# Designing a nanobody against a Serratia putative quinol monooxygenase

The target, a putative quinol monooxygenase from Serratia: MEVRVIATLQAKPDSIEVVSDAVHEIIEASRLEVGNLQYDLHRDMDQPGTFVFFERWASSEALEKHNATEHFKRFVSQVDGKLEALDIKKLKKIA

The starting nanobody, numbered sequentially: QVQLVESGGGLVQPGRSLRLSCAASGYISIIDLLAWYRQAPGKQRELVASIYMDILTVYADSVKGRFTISRDNGKNTVYLQMNSLKPEDTAVYYCNVNNSDYWGQGTQVTVSS

The two are predicted to dock like this:
Amino acid sequence: MEVRVIATLQAKPDSIEVVSDAVHEIIEASRLEVGNLQYDLHRDMDQPGTFVFFERWASSEALEKHNATEHFKRFVSQVDGKLEALDIKKLKKIA
Amino acid sequence: QVQLVESGGGLVQPGRSLRLSCAASGYISIIDLLAWYRQAPGKQRELVASIYMDILTVYADSVKGRFTISRDNGKNTVYLQMNSLKPEDTAVYYCNVNNSDYWGQGTQVTVSS
């Protein structure tokens, strides 16, 4: 069953460029994962340091594999210590 | 329904350490984001630390380098190791799971000489 994810990352004010680079870099590799159905980056229109991913994964297993990839581990290392806040919502479509 | 039970608070002198624990139930297999918040009298609840799937942590600037969030992978238990405590750390500490609206009673931490 598909898992939908909304991931919100708020960069610290002095780290917006670093976090922006990191969120842009992870996109292509994430979209190439077998279980990825959608991986789209957004910027909050009113908060310039806030980035939002809309993601669709074919299964919970696909999402777990994503979190274990080398590109995800690299992403984590790039943003470590650079975030003000993090929110992850895992969703199932119901309509 | 999620149930959250915080423990480990107390009265300590500045510079000392405490370890907070939180047991979460009702969402055991789907809890991915665990967090500690605190609320001092007359202030808004604020994020202290969060951890996503044991791999990505966020810390408030005021606690970075002094506090460490962790979780027990085999259980839905989250911990907050608080070192080098300061009077400004005085607050009720609450845990939270998946940014939900469920809150426990919290655990009081008081740092005073």
């Amino acid at each position: 069953m598909e898992v939908r994810v909304i991931a919100t990352l708020q960069a610290k004010p002095d780290s917006i460029e670093v976090v922006s680079d990191a969120v842009h870099e992870i996109i292509e590799a994430s979209r190439l994962e077998v279980g990825n159905l959608q991986y789209d980056l957004h910027r909050d229109m009113d908060q310039p340091g806030t980035f939002v991913f809309f993601e669709r994964w074919a299964s919970s297993e696909a999402l777990e594999k994503h979190n274990a990839t080398e590109h995800f581990k690299r992403f984590v290392s790039q943003v470590d210590g650079k975030l003000e806040a993090l929110d992850i919502k895992k969703l199932k479509k119901i309509a | 329904q999620v149930q959250l039970v915080e423990s480990g608070g107390g009265l300590v002198q500045p510079g000392r350490s405490l370890r907070l624990s939180c047991a979460a139930s009702g969402y055991i297999s789907i809890i991915d984001l665990l967090a500690w918040y605190r609320q001092a009298p007359g202030k808004q609840r604020e994020l202290v630390a969060s951890i996503y799937m044991d791999i990505l942590t966020v810390y408030a600037d005021s606690v970075k380098g002094r506090f460490t969030i962790s979780r027990d992978n085999g259980k839905n238990t989250v911990y907050l190791q608080m070192n080098s405590l300061k009077p400004e750390d005085t607050a009720v500490y609450y845990c939270n799971v998946n940014n939900s609206d469920y809150w426990g009673q919290g655990t009081q931490v008081t740092v005073s000489s």

All structures and binding effects here are computed predictions, and none comes from experimental measurement.

## CDR1 and the target's strand

Binder Asp32, in CDR1, forms a salt bridge with target Lys90. Should the Asp32Leu design be considered a downgrade from the starting nanobody?

Prediction: Yes, a downgrade. No reliable pose emerges, perhaps because leucine cannot replace the charge pairing.

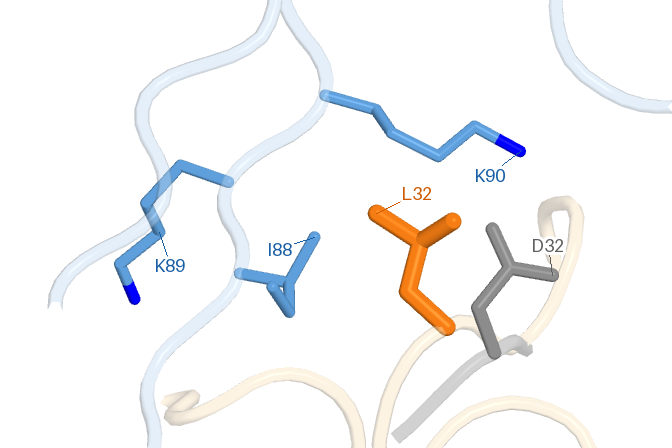
Asp32Leu laid onto the earlier pose beside target Ile88, Lys89 and Lys90, with the old side chain gray, the new one orange and target residues blue. Throughout, dashed lines are the polar contacts of just the one model drawn; the text counts only contacts that most of the models share.

Binder Leu33 grazes target Leu86, Asp87 and Ile88. Does Leu33Asp leave binding unchanged?

Prediction: No, binding drops sharply, and the placement becomes uncertain. A carboxylate probably suits neither the two hydrophobic neighbours nor the like charge of Asp87.

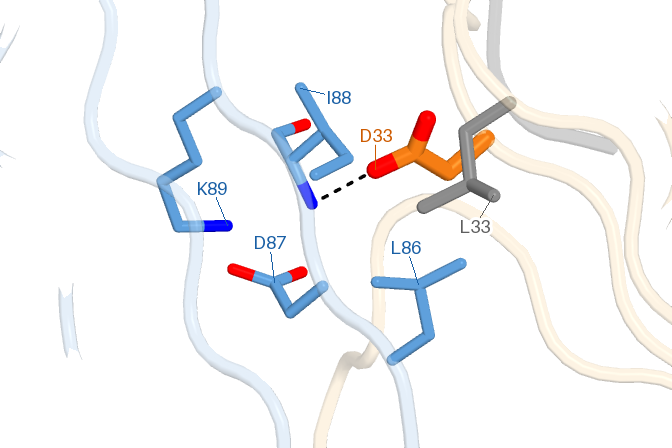
Leu33Asp with target Leu86, Asp87, Ile88 and Lys89.

## CDR2 and the target's helices

Binder Met53, in CDR2, only brushes Asn67 on a target helix. Should the Met53Leu design bind worse than the running best?

Prediction: No, it should bind better, and it becomes the running best. Leu53 rests against Asn67, plausibly because its branched, less flexible side chain settles more readily there.

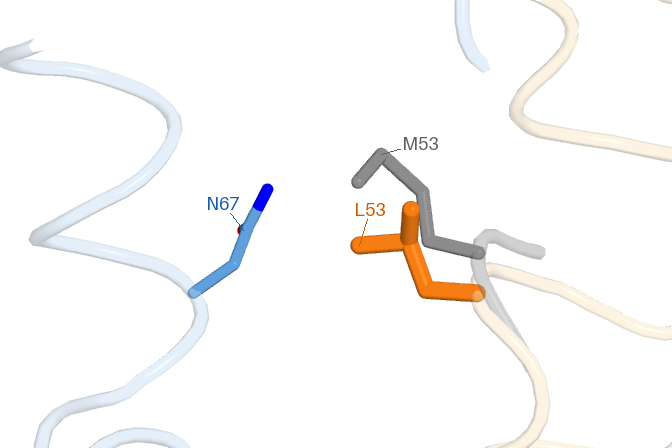
Met53Leu with target Asn67.

Binder Ile30 lightly touches target Glu64 and Lys90, Ile55 lies against Phe72, and Leu56 meets Val76, Val79 and Leu86. Are Ile30Thr, Ile55Leu and Leu56Tyr together likely to reinforce the interaction?

Prediction: No, they likely undermine it severely, leaving no dependable pose. Tyrosine may crowd the hydrophobic patch, but no substitution can be blamed individually.

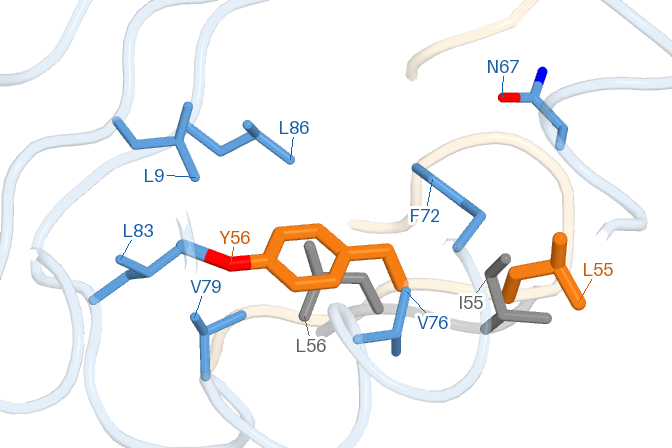
Leu56Tyr and Ile55Leu with target Phe72, Val76, Val79, Leu86 and nearby residues.

## CDR3 and CDR1 along the strand

Binder Asn99, in CDR3, leans on target Asp87 and hydrogen-bonds to it. Is Asn99Ser a downgrade from the running best?

Prediction: No, essentially a lateral move, and it is not kept. Serine retains the Asp87 bond, bonds to the backbone of target Ile88 and uses its own backbone to bond to Lys89. Binder Leu33 and Leu47 also settle against target Asp87 and Ala85, respectively, yet these additions bring no clear benefit.

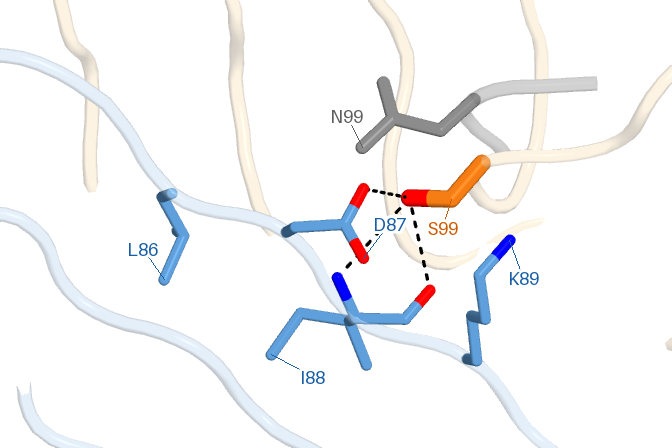
Asn99Ser with target Leu86, Asp87, Ile88 and Lys89.

Binder Ile30 makes only glancing contact with target Glu64 and Lys90. Does Ile30Glu leave binding unchanged?

Prediction: No, binding goes up, giving a new running best. Glu30 merely skims Lys90, and binder Leu56 loses its packing on target Val76. The contacts do not explain the gain, though longer-range attraction to the lysine may contribute.

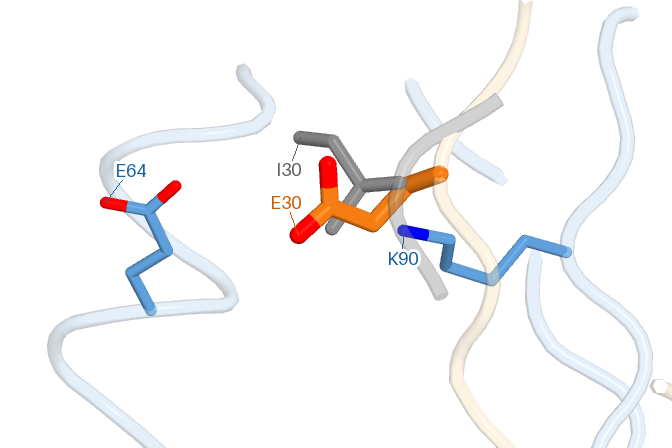
Ile30Glu with target Glu64 and Lys90.

With Glu30 in place, binder Asn99 still hydrogen-bonds to target Asp87. Should the Asn99Ser design now bind worse than the running best?

Prediction: No, about the same, so Asn99 stays. Serine again bonds to target Asp87, Ile88 and Lys89, and binder Leu33 and Leu47 gain packing. However, binder Asn98 loses its backbone bond to Lys89, so the gains may be offset.

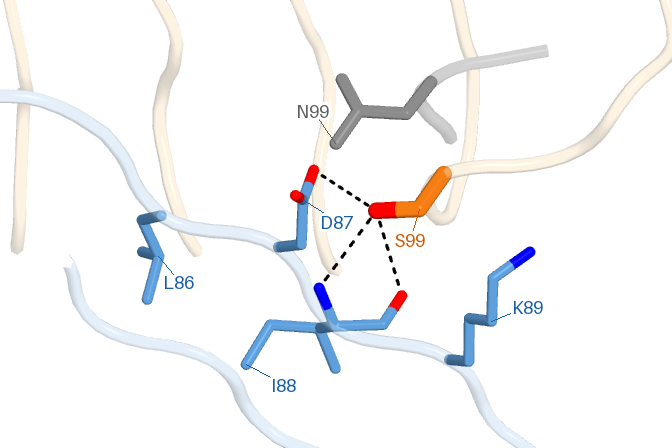
Asn99Ser with target Leu86, Asp87, Ile88 and Lys89.

## The hydrophobic patch and its borders

Binder Tyr52 covers target Leu86 and Ile88, while Leu53 sits against Asn67. Are Tyr52Ser and Leu53Ser likely to reinforce the interaction?

Prediction: No, they likely weaken it greatly. Ser52 hardly reaches the strand, and Ser53 has no lasting contact. The lost packing apparently outweighs new contacts from binder Leu56 to target Val76 and from binder Lys64 to the backbone of target Gly81.

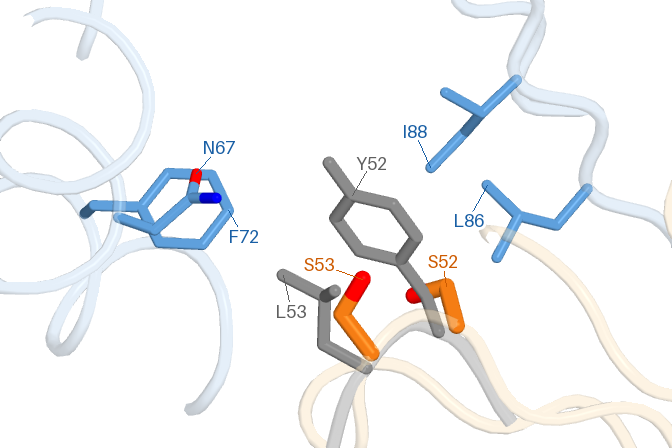
Tyr52Ser and Leu53Ser with target Asn67, Phe72, Leu86 and Ile88.

Asn99Leu replaces the binder's hydrogen-bonding partner for target Asp87. Should this design count as a downgrade?

Prediction: Yes, a downgrade. Leucine lies against Asp87 and Lys89 and takes over the backbone bond to Lys89 from binder Asn98. Its side chain cannot hydrogen-bond to Asp87 as asparagine and serine do, which probably explains the loss.

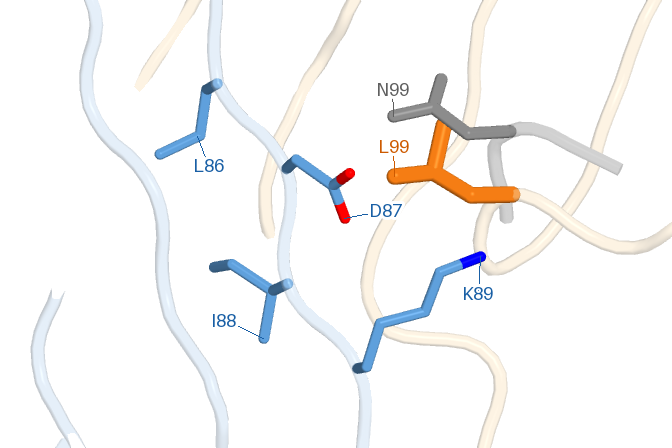
Asn99Leu with target Leu86, Asp87, Ile88 and Lys89.

Binder Glu30 grazes target Lys90, Leu56 contacts Leu83 and Leu86, and Asn99 bonds to Asp87. Do Glu30Leu, Leu56Ile and Asn99Ile leave binding unchanged?

Prediction: No, binding falls steeply, with no trustworthy pose. Two substitutions remove polar groups and the third moves a branch point in the hydrophobic patch, and their effects cannot be separated.

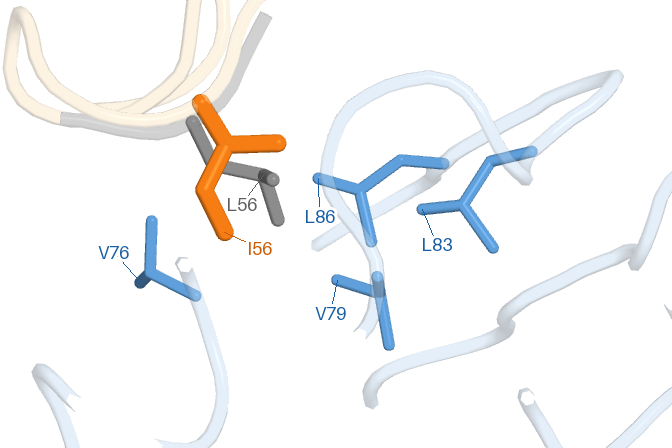
Leu56Ile with target Val76, Val79, Leu83 and Leu86.

Binder Leu56 rests on target Leu83 and Leu86, while Thr57 just reaches Asp80. Should a design with Leu56Gln and Thr57Phe bind worse than the running best?

Prediction: Yes, worse. Gln56 meets target Val76 and Leu86, and Phe57 finds no stable partner. Binder Leu53 gains target Phe72, but binder Asn98 loses its bond to Lys89. A polar amide among hydrocarbons may be costly, although either substitution could be responsible.

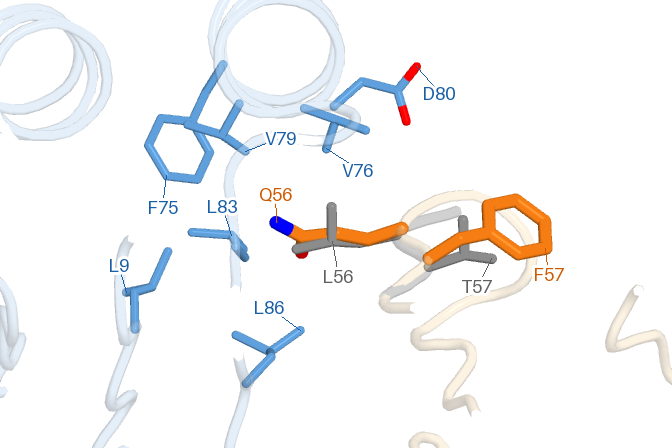
Leu56Gln and Thr57Phe with target Val76, Asp80, Leu83, Leu86 and nearby residues.

Binder Asp32 still pairs with target Lys90. Is Asp32Leu likely to reinforce the interaction now that Glu30 and Leu53 are present?

Prediction: No, it likely undermines it. Leu32 packs against target Ile88 and Lys90, and binder Tyr52 gains Asn67 and Phe72. In this setting, that seems insufficient to replace the salt bridge and binder Asn98's backbone bond to Lys89.

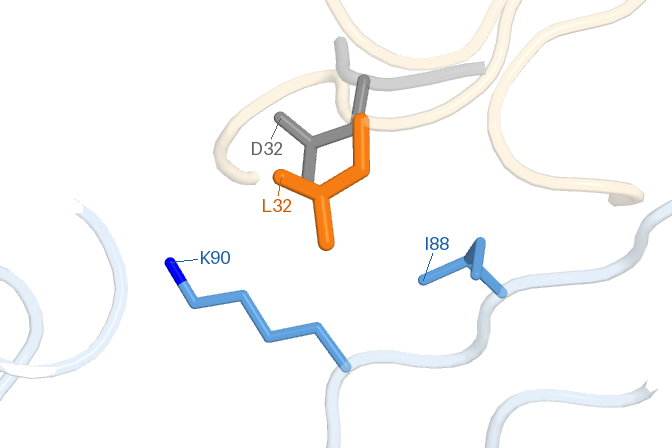
Asp32Leu with target Ile88 and Lys90.

Binder Tyr52 lies across target Leu86 and Ile88. Is Tyr52Asp a downgrade from the running best?

Prediction: Yes, a large one, with no convincing pose. A short, charged side chain presumably fails to cover the hydrophobic surface that the ring occupies.

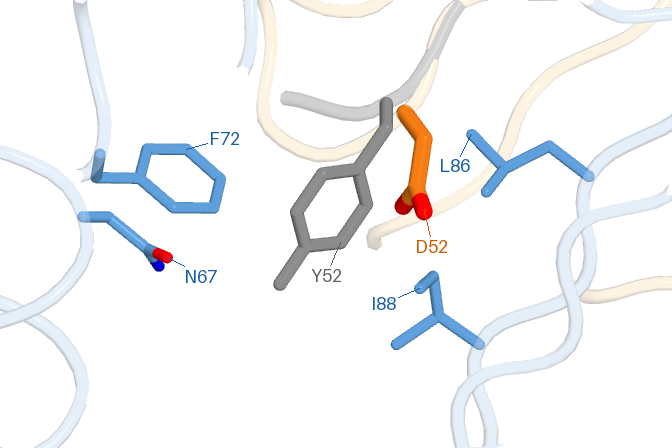
Tyr52Asp laid onto the earlier pose beside target Asn67, Phe72, Leu86 and Ile88.

Binder Val58, in CDR2, sits against target Leu83 and Glu84. Does Val58Phe leave binding unchanged?

Prediction: No, binding goes far down, and the pose is unresolved. The ring may be too bulky for this spot against the strand.

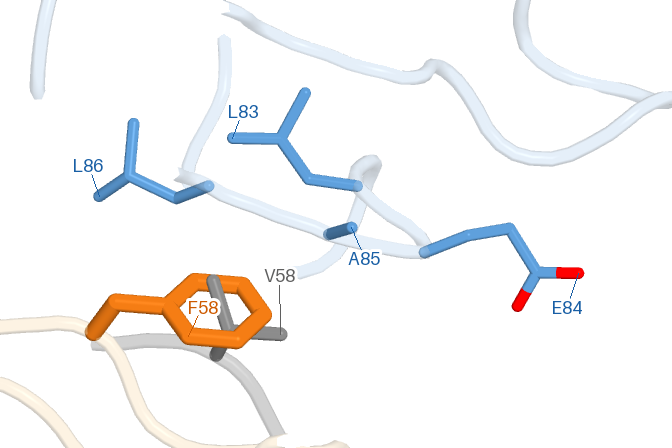
Val58Phe with target Leu83, Glu84, Ala85 and Leu86.

Binder Asp32 pairs with target Lys90, Tyr52 covers Leu86 and Ile88, and Leu56 meets Leu83 and Leu86. Should a design with Asp32Glu, Tyr52Val and Leu56Val bind worse than the running best?

Prediction: Yes, much worse, without a reliable placement. Glutamate preserves the charge, so shrinking two packing residues is a plausible cause, though it is not isolated.

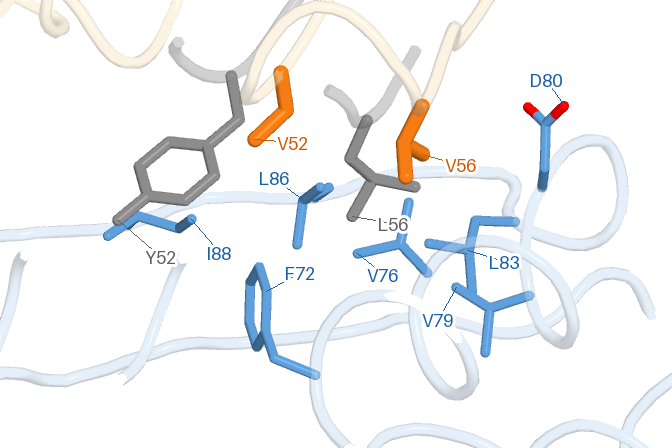
Leu56Val and Tyr52Val with target Phe72, Leu83, Leu86, Ile88 and nearby residues.

Binder Leu33 and Leu56 both contact target Leu86, with Leu56 also on Leu83 and Leu53 on Asn67. Are Leu33Val, Leu53Pro and Leu56Phe likely to reinforce the interaction?

Prediction: No, they likely damage it badly, and no pose can be trusted. Proline could distort CDR2, valine could lose reach, or phenylalanine could crowd the patch.

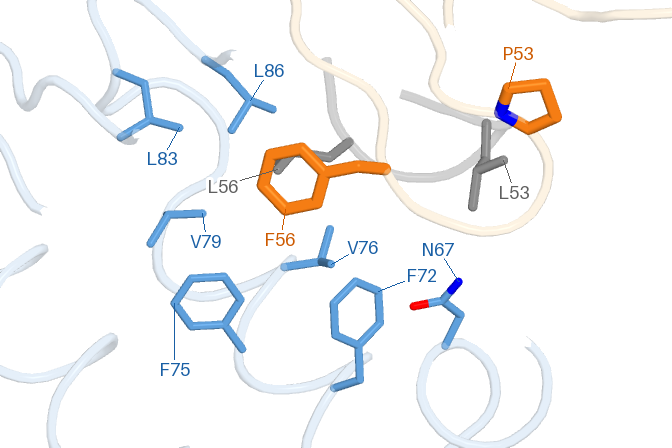
Leu56Phe and Leu53Pro with target Asn67, Phe72, Leu83, Leu86 and nearby residues.

## The strand and the neighbouring helix

Binder Asp32 pairs with target Lys90, Val58 touches Leu83 and Glu84, and Asn99 bonds to Asp87. Is combining Asp32Leu, Val58Ile and Asn99Ser a downgrade?

Prediction: No, an upgrade, and all three enter the running best. Leu32 packs against target Ile88 and Lys90, Ile58 spans Leu83, Ala85 and Leu86, and Ser99 bonds to Asp87, Ile88 and Lys89. Binder Glu30 adds a backbone bond to Lys90, and Leu33 gains Asp87 and Ile88, while Leu56 lets go of Leu86 and Asn98 of Lys89.

On its own, Asp32Leu is predicted to hurt and Asn99Ser to be neutral. Val58Ile is untested alone, so the gain could come from it or from the three fitting the strand together.

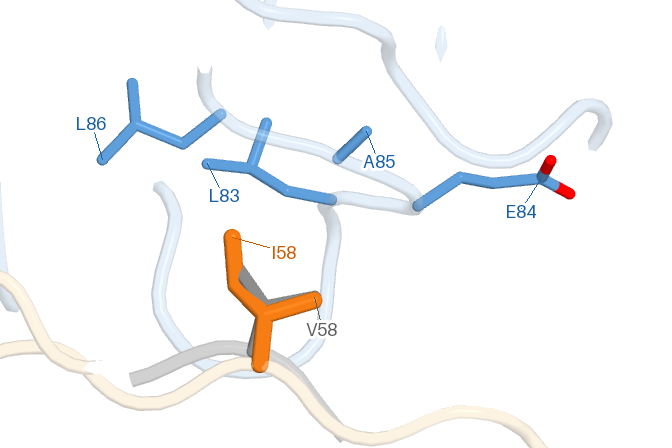
Val58Ile with target Leu83, Glu84, Ala85 and Leu86.

Binder Leu53 rests on target Asn67, while Asp101, in CDR3, has no persistent contact. Do Leu53Phe and Asp101Gly leave binding unchanged?

Prediction: No, binding goes up, and both are kept. Phe53 reaches target Leu63, while Gly101 also makes no lasting contact. Binder Glu30 gains a hydrogen bond to target Ser60, and Ile55 meets Asn67. Fuller coverage of the helix may explain the gain, but glycine could contribute indirectly.

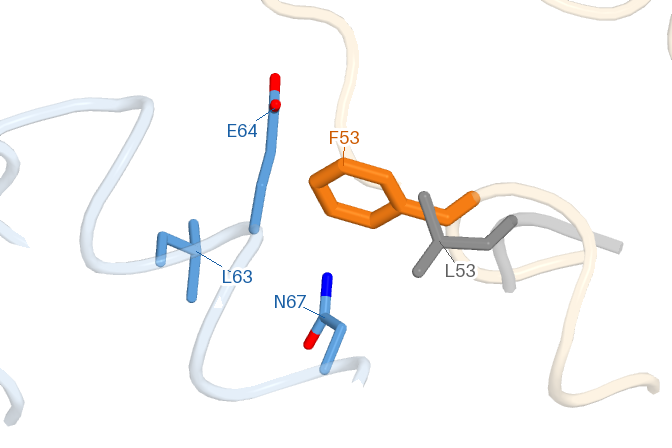
Leu53Phe with target Leu63, Glu64 and Asn67.

## What this target wants from a binder

The best design carries Ile30Glu, Asp32Leu, Met53Phe, Val58Ile, Asn99Ser and Asp101Gly. It has a confidently modelled interface and is predicted to bind far better than the starting nanobody.

Its sequence: QVQLVESGGGLVQPGRSLRLSCAASGYISEILLLAWYRQAPGKQRELVASIYFDILTIYADSVKGRFTISRDNGKNTVYLQMNSLKPEDTAVYYCNVNSSGYWGQGTQVTVSS

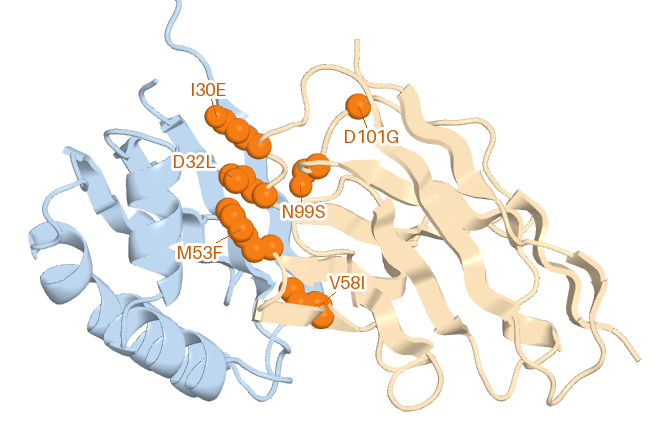
The final complex, with the target pale blue, the binder pale orange and side chains that differ from the start as orange spheres.

The predictions favor hydrophobic coverage of the target's strand and adjoining helices. Binder position 52 suits tyrosine, which spans target Phe72, Leu86 and Ile88 and hydrogen-bonds to Asn67. Leu33 and Ile58 supply aliphatic packing along the strand, and framework Leu47 meets target Ala85. Toward the helices, the favored residues are leucine or phenylalanine at 53, isoleucine at 55 and leucine at 56. Every design replacing Leu56 fares worse, though always alongside other substitutions.

Around this core, the predictions favor glutamate at binder position 30, near target Ser60 and Lys90, and a small hydrogen-bond donor at 99 for target Asp87. Framework Asp61 keeps its salt bridge with target Lys12. Position 32 depends on context: aspartate beats leucine in single substitutions, while leucine succeeds alongside Ile58 and Ser99.

They disfavor aspartate at binder positions 33 and 52, shrinking 52 and 53 together, phenylalanine at 58, and leucine at 99.